Designing a minibinder for the protease Prp

The target is Prp, a ribosomal processing cysteine protease from a Bacillota bacterium. The site is mostly helical, spanning target residues 33–53 and 82–97, with nearby loops and a strand.

Target sequence: MTMIRIELYRTLHGEIKGFLVKGHAGMAEKGRDIVCAAVSVLTQTVVLGLTQYLGLQPEVKRKKGYLSCLLTQQEHREEVRAIFETMALGLKDIVGQYPDFVQMEEHRR

The starting binder has 67 residues and three helices: MSDEELEKEAEKAAKRLKEAFKEADDNEENQRLRRRTRYELEAFSEIFSRLGGISLAELIRRFAEEL

Folding the sequences together gives this model.
């Protein structure tokens, strides 16, 4: 049984600068499919917001069951914060509801 | 990835989520996740619309409405 793992990257000042999600694809036991799908739609929406809404160029890596997004640009800090923190709140709530399927770690650098 | 490819991936994720909820048991835990996810998508849509991202805001709002 594969666990969904979320890594949230924060600066030393506490600002989110990126994330990594893995294990959210493939065959899953019943109940895990909706969790995988919810995590996927929330994280993909962030990438759209950073690219299409703000016109930024985050470093994005995508493959089956894996998505990472890292933003080094400093533009639009308030909007970036709003997008990332909205995602983080949603993902934390999902982790709290489905701890057997999803885990999150936060890293400061 | 092009903007078109990113939109297609997001739309695929939203469609997959909608179908997953159709197949899932109708219980309070799953309905809570559905409501939470809809709320998050609505919040994203509101953020995008504030600064003129109307097309993206409408796309994300549709994901929420169809959920």
């Amino acid at each position: 049984m594969t666990m969904i793992r979320i890594e949230l990257y924060r600066t030393l000042h506490g600002e989110i600068k990126g994330f990594l999600v893995k294990g959210h694809a493939g065959m899953a036991e019943k109940g895990r499919d909706i969790v995988c799908a919810a995590v996927s739609v929330l994280t993909q929406t962030v990438v759209l917001g950073l690219t299409q809404y703000l016109g930024l160029q985050p470093e994005v890596k995508r493959k089956k069951g894996y998505l990472s997004c890292l933003l080094t640009q400093q533009e639009h800090r308030e909007e970036v914060r709003a997008i990332f923190e909205t995602m983080a709140l949603g993902l934390k709530d999902i982790v709290g509801q489905y701890p057997d399927f999803v885990q999150m770690e936060e890293h400061r650098r | 990835m092009s903007d078109e490819e990113l939109e297609k991936e997001a739309e695929k994720a939203a469609k997959r989520l909608k179908e997953a909820f159709k197949e899932a048991d109708d219980n309070e835990e799953n309905q809570r996740l559905r409501r939470r996810t809809r709320y998050e998508l609505e919040a994203f849509s509101e953020i995008f619309s504030r600064l003129g991202g109307i097309s993206l805001a409408e796309l994300i709002r549709r994901f929420a409405e169809e959920l």

All structures and binding outcomes here come from computation, not measurement. Each design is made from, and compared with, the best one so far, called the template.

1. Binder Arg32, in helix 2, forms a salt bridge with target Asp93 and a hydrogen bond with Gln97, while binder Leu56, in helix 3, lies against target Leu48 and Tyr53. Is binding preserved, improved or reduced following Arg32→Phe and Leu56→Val? Prediction: Greatly reduced. No reliable bound arrangement emerges. Lost polar bonds, a shortened hydrophobic side chain, or both could be responsible.

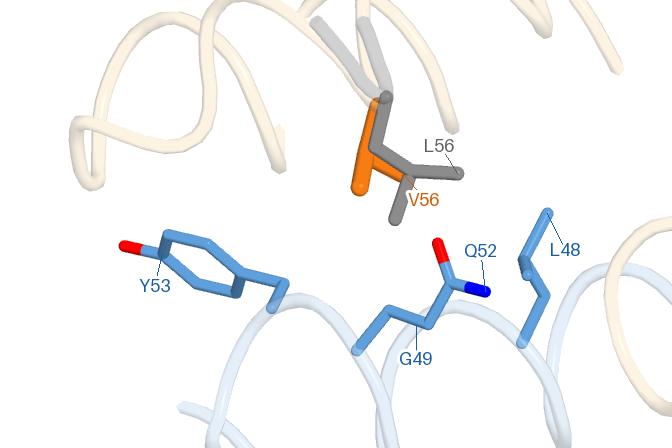
Leu56→Val beside target Leu48, Gly49, Gln52 and Tyr53, with the old side chain gray, the new one orange and target residues blue. Each close-up shows one of several predicted models, with close polar atoms joined by dashes; the text follows the consensus of the predictions, so the two can differ.

2. Binder Glu7, in helix 1, hydrogen-bonds to target Gln52. Assume Glu7→Arg is introduced: does binding drop? Prediction: No, it stays about level. Arginine also bonds to Gln52, whose amide can both donate and accept, which may explain why reversing the charge is tolerated. The template stands.

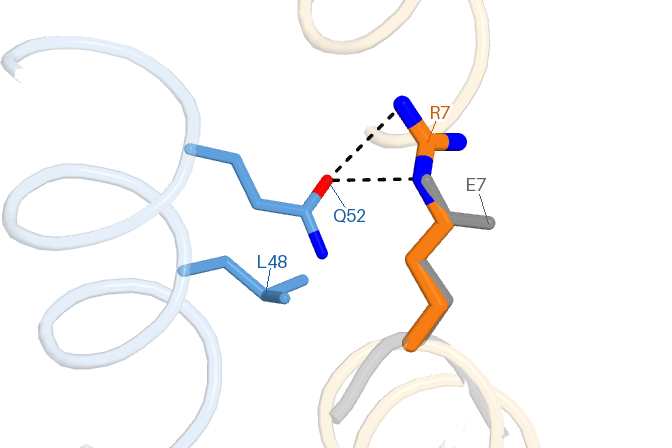
Glu7→Arg with target Leu48 and Gln52.

3. Binder Leu33, in helix 2, nestles among target Ile34, Val35, Ala38, Ile94 and Tyr98. Might the Leu33→Arg variant bind more poorly? Prediction: Yes, much more poorly. Arginine bonds to the backbone of target Gln97 and still meets Tyr98, but abandons the other hydrophobic residues. A charged group probably cannot replace leucine in this greasy pocket.

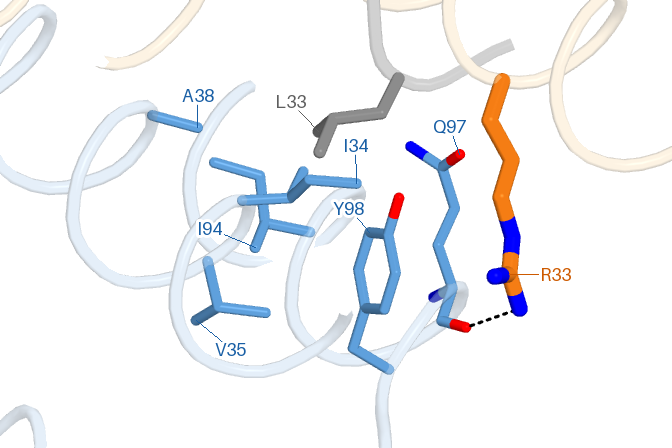
Leu33→Arg with target Ile34, Val35, Ala38, Ile94, Gln97 and Tyr98.

4. Binder Glu29, early in helix 2, meets target Gln97 and Tyr98 through hydrogen bonds involving backbone atoms. What does Glu29→Gln do to affinity? Prediction: It raises it. Glutamine keeps the Tyr98 bond and bonds to the Gln97 backbone, although binder Arg36 loses its salt bridge to target Asp93. An amide, unlike a carboxylate, can donate to a backbone carbonyl, which may explain the gain. This design becomes the template.

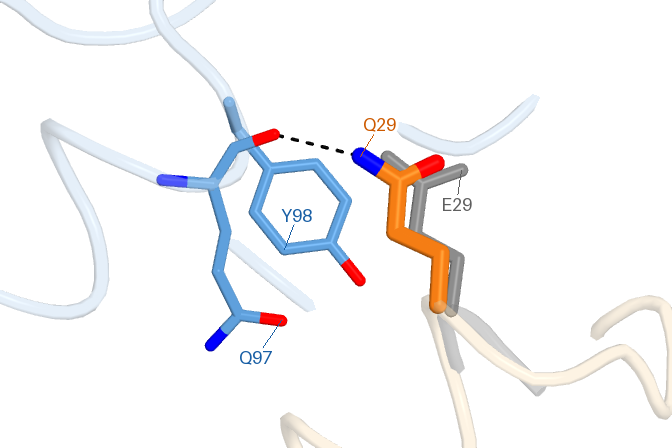
Glu29→Gln with target Gln97 and Tyr98.

5. Binder Arg16, in helix 1, only grazes target Ala37 and Ser40, and binder Ala43, in helix 2, grazes target Thr86. Do Arg16→His and Ala43→Tyr affect binding? Prediction: They seem to, as binding weakens sharply. Histidine bonds to target Asp33 and tyrosine rests on Thr86, but binder Arg32 loses its salt bridge to Asp93 while Arg36 regains one. The bulky tyrosine may disturb the seating of helix 2, though neither substitution is tested alone.

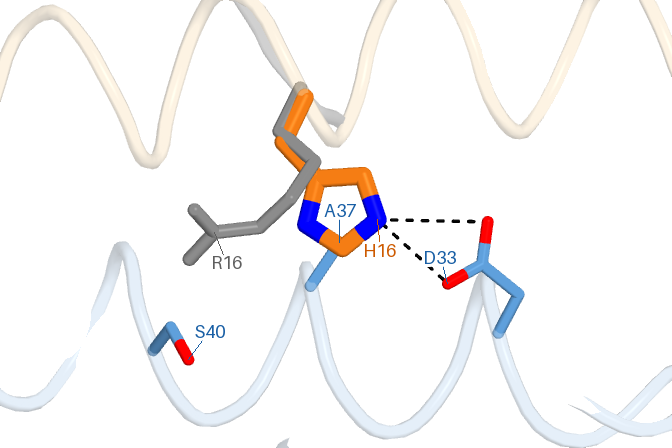
Arg16→His with target Asp33, Ala37 and Ser40.

6. Binder Asp3, in helix 1, brushes target Thr51 and Gln52. Binder Glu40, in helix 2, touches target Leu42 and bonds to the Gly90 backbone. Is binding preserved, improved or reduced following Asp3→Asn and Glu40→Thr? Prediction: Improved. Asparagine settles against Gln52, threonine keeps the Leu42 contact, and binder Arg36 regains its salt bridge to target Asp93. Removing a charge beside hydrophobic Leu42 may help, but the credit cannot be divided. Both substitutions enter the template.

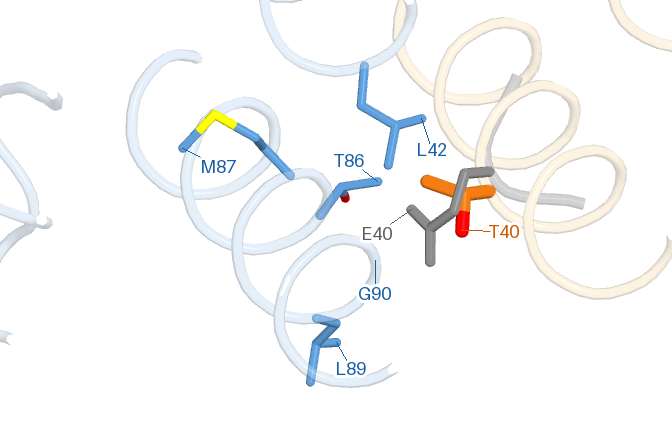
Glu40→Thr with target Leu42, Thr86, Met87, Leu89 and Gly90.

7. Binder Leu6, in helix 1, rests on target Val47 and Thr51, and binder Thr40 on target Leu42. With Leu6→Ile and Thr40→Ile, does binding drop? Prediction: No, it holds roughly steady. Ile6 adds target Leu48 and Ile40 adds Leu89 and Gly90, while binder Glu7 lets go of target Gln52. These changes may offset each other, and the template is kept.

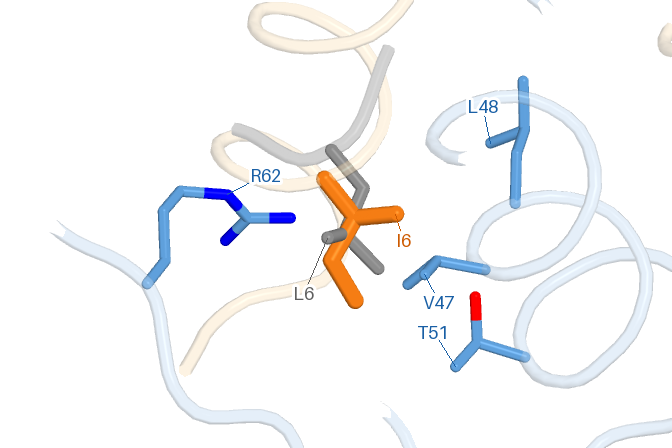
Leu6→Ile with target Val47, Leu48, Thr51 and Arg62.

8. Binder Glu23, late in helix 1, has only a glancing contact with target Lys30. Might the Glu23→Pro variant bind more poorly? Prediction: Yes, far more poorly. Proline makes no lasting contact, and binder Leu17 and Ala24 part from target Ile34, as does Ala20 from Asp33. Lacking a backbone NH, proline probably distorts the helix end that positions these neighbors.

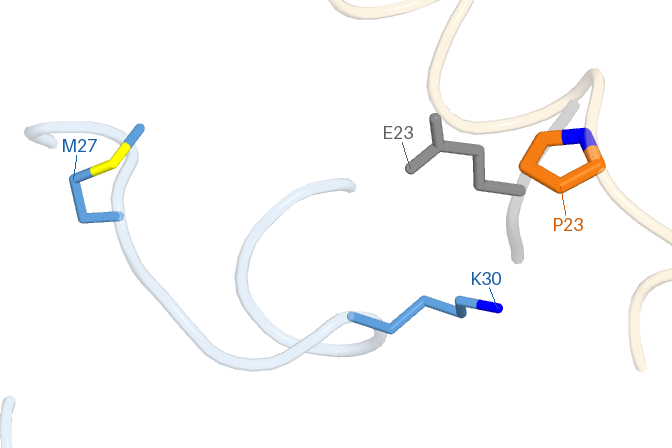
Glu23→Pro with target Met27 and Lys30.

9. Binder Leu51, at the end of helix 2, touches target Tyr53 and Glu79 and bonds to Tyr53 through its backbone. What does Leu51→Thr do to affinity? Prediction: It leaves it about the same. Threonine hydrogen-bonds to Tyr53 but gives up the packing, suggesting that leucine's bulk contributes little. The template is unchanged.

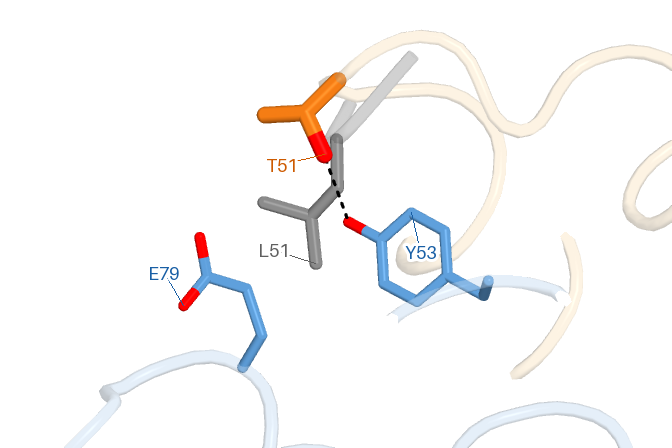
Leu51→Thr with target Tyr53 and Glu79.

10. Binder Leu6 still contacts target Val47 and Thr51. Does Leu6→Val affect binding? Prediction: It doesn't appear to. Valine trades Thr51 for Leu48, binder Glu9 gains a salt bridge with target Arg62, and binder Glu7 releases target Gln52. This end of helix 1 seems able to settle in several comparable ways. Leucine stays.

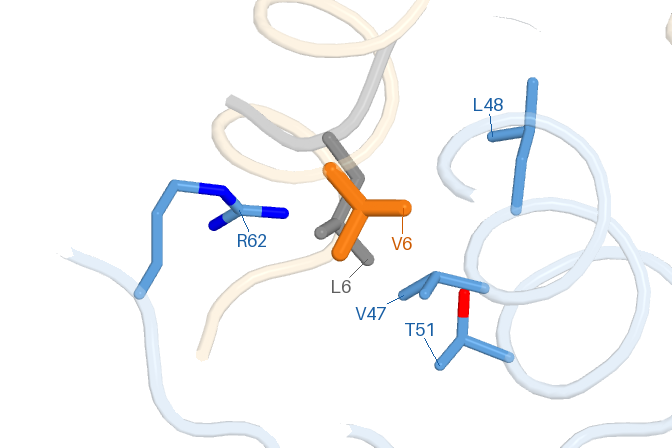
Leu6→Val with target Val47, Leu48, Thr51 and Arg62.

11. In the current template, binder Glu7 lies against target Leu48 and hydrogen-bonds to Gln52. Is binding preserved, improved or reduced following Glu7→Phe? Prediction: Reduced. The ring touches both residues but cannot make the bond. Since arginine is tolerated, the position may prefer a flexible polar side chain. The missing bond is unlikely to be the whole reason, because designs 7 and 10 lose it without apparent cost.

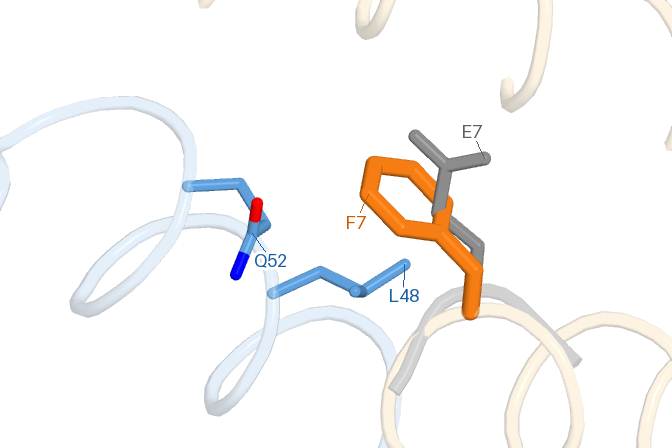
Glu7→Phe with target Leu48 and Gln52.

12. Binder Leu51 retains its contacts with target Tyr53 and Glu79. Assume Leu51→Gly is introduced: does binding drop? Prediction: No, it rises. Glycine hardly reaches Tyr53, so the contacts do not explain the gain. Its backbone freedom, which leucine and threonine both lack, may ease the turn out of helix 2. Gly51 is carried into the template.

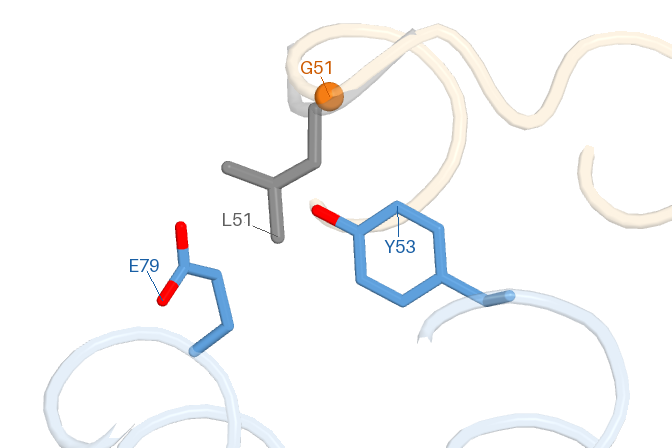
Leu51→Gly with target Tyr53 and Glu79.

13. Binder Leu6 again sits on target Val47 and Thr51. Might the Leu6→Thr variant bind more poorly? Prediction: No, binding should be similar. Threonine touches Val47 and Leu48 and bonds to target Arg62, while binder Glu7 loses target Gln52. This spot borders both hydrophobic and polar groups, which may let it accept either chemistry. The template stands.

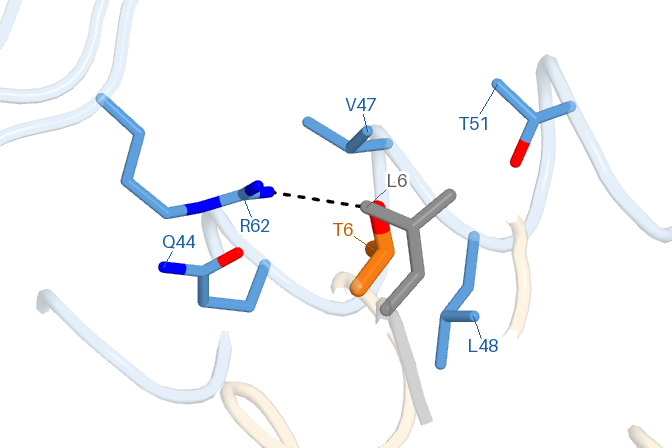
Leu6→Thr with target Gln44, Val47, Leu48, Thr51 and Arg62.

14. Binder Asn3 now only skims target Gln52, and binder Gln29 bonds with target Gln97 and Tyr98. What do Asn3→Phe and Gln29→Lys do to affinity? Prediction: They leave it essentially unchanged. Phenylalanine covers target Thr51 and Gln52, and lysine preserves glutamine's bonds. That fits the idea that position 29 benefits from a hydrogen-bond donor, though the pairing prevents a clean test. Neither is kept.

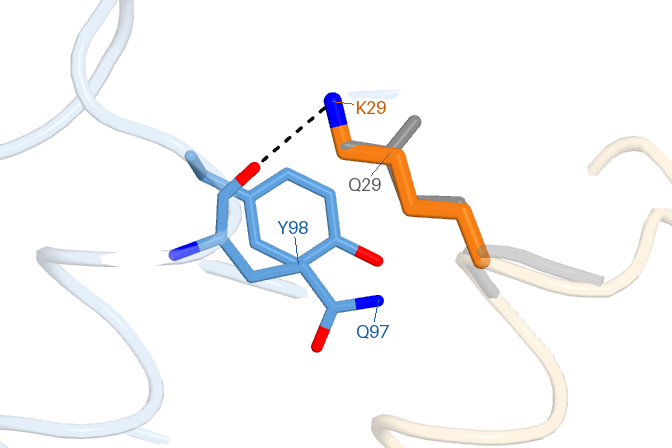
Gln29→Lys with target Gln97 and Tyr98.

15. Binder Leu6 remains against target Val47 and Thr51. Does Leu6→Trp affect binding? Prediction: Not appreciably. Tryptophan spreads across target Gln44, Val47, Val60, Arg62 and Leu67, but binder Arg16 loses the bonds it makes in this template to target His24 and Asp33. There is apparently room for a large ring, yet the wider contact brings no net benefit, and leucine is retained.

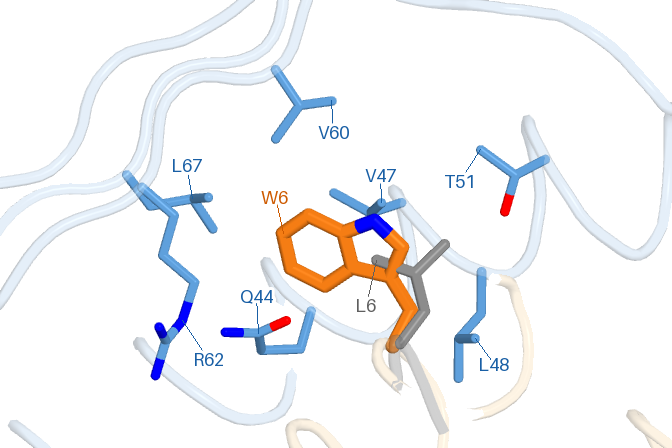
Leu6→Trp with target Gln44, Val47, Val60, Arg62 and Leu67.

16. Binder Glu7 bonds to target Gln52, and binder Phe48, in helix 2, fits among target Thr45, Gly49, Tyr53 and Ile83. Is binding preserved, improved or reduced following Glu7→Lys and Phe48→Trp? Prediction: Reduced. Lysine makes only faint contact, and tryptophan meets the same residues as phenylalanine, while binder Leu33 and Leu41 lose target Val35 and Leu42, respectively. The larger ring may nudge helix 2 outward, but lysine could also be responsible.

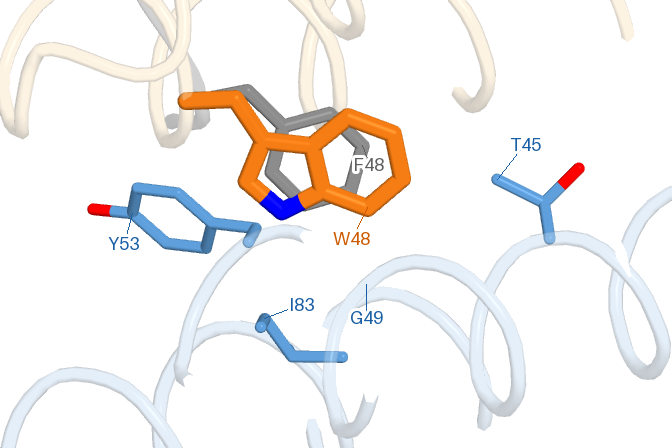
Phe48→Trp with target Thr45, Gly49, Tyr53 and Ile83.

17. Binder Leu59, in helix 3, makes marginal contact with target Leu48. With Leu59→Tyr, does binding drop? Prediction: Yes, it drops. Tyrosine finds no stable partner on the target, and binder Leu17, Leu33 and Leu41 lose target Ile34, Val35 and Leu42, respectively. Such distant losses suggest that the ring disturbs how the binder's own helices fit together.

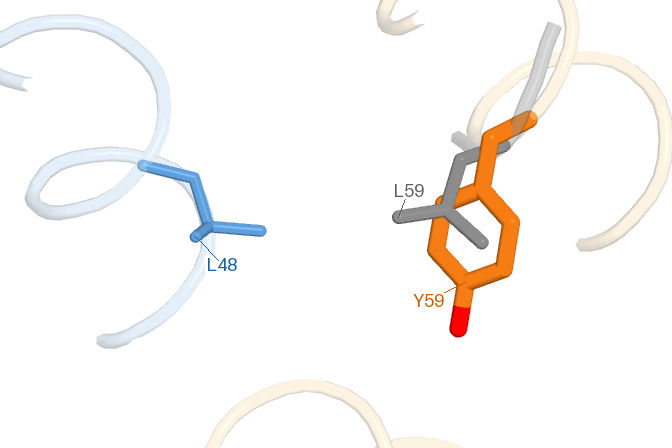
Leu59→Tyr with target Leu48.

18. In this template, binder Arg16 forms a salt bridge with target Asp33, bonds to the backbones of His24 and Gly26, and touches Cys36 and Ala37. Might the Arg16→Phe variant bind more poorly? Prediction: No, it should bind about as well. Phenylalanine keeps only Ala37, while binder Arg32 regains target Asp93 and binder Phe44 reaches target Leu42. These gains may compensate, or arginine's bonds may be worth little in competition with water. Arginine stays.

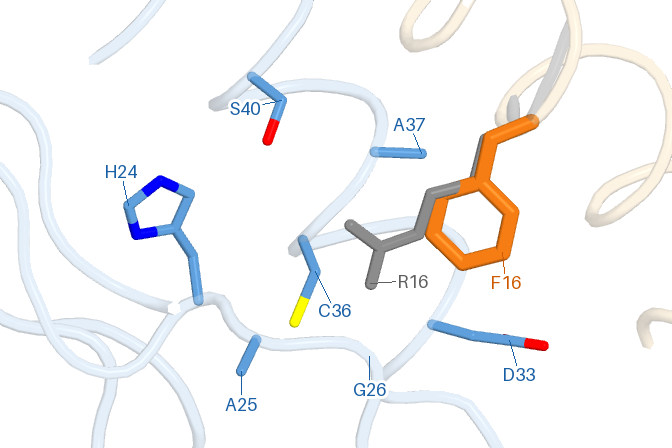
Arg16→Phe with target His24, Gly26, Asp33, Cys36 and Ala37.

The best design overall is design 12, carrying Asp3→Asn, Glu29→Gln, Glu40→Thr and Leu51→Gly. It is predicted to bind far better than the starting binder, and its interface is modelled with confidence.

Final sequence: MSNEELEKEAEKAAKRLKEAFKEADDNEQNQRLRRRTRYTLEAFSEIFSRGGGISLAELIRRFAEEL

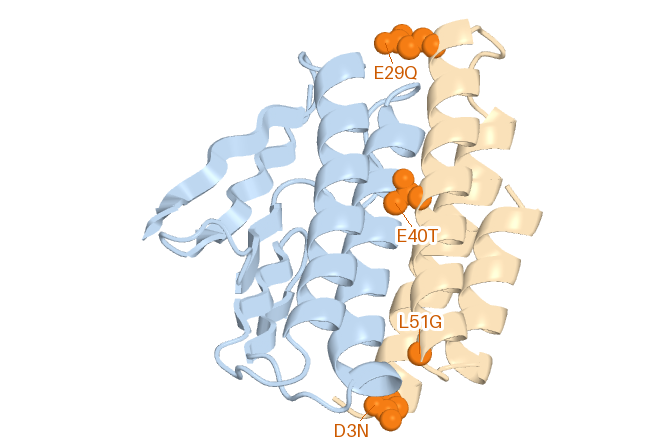
The whole final complex, with the target pale blue, the binder pale orange and side chains that differ from the start as orange spheres.

For this target, the predictions favor a hydrophobic face on helix 2, with Leu33 in the pocket of target Ile34, Val35, Ile94 and Tyr98. Binder Phe44, never varied, lies by target Val46, Ile83 and Met87, and Phe48 by Tyr53. Helix 1 adds Leu17, Ala20 and Phe21 around target Ile34, and helix 3 adds Leu56 against target Leu48.

Around that core, they favor a hydrogen-bond donor at binder position 29, basic side chains near target Asp93, a flexible polar residue at 7 and glycine at 51. Neutral residues at 3 and 40 are favored as a pair. Position 6 accepts varied sizes and chemistries, and 16 accepts arginine or phenylalanine.

The predictions argue against arginine at binder position 33, proline at 23, phenylalanine at 7 and tyrosine at 59. Larger rings at 43 and 48, and phenylalanine at 32, are suspect too, though each appears only alongside another substitution.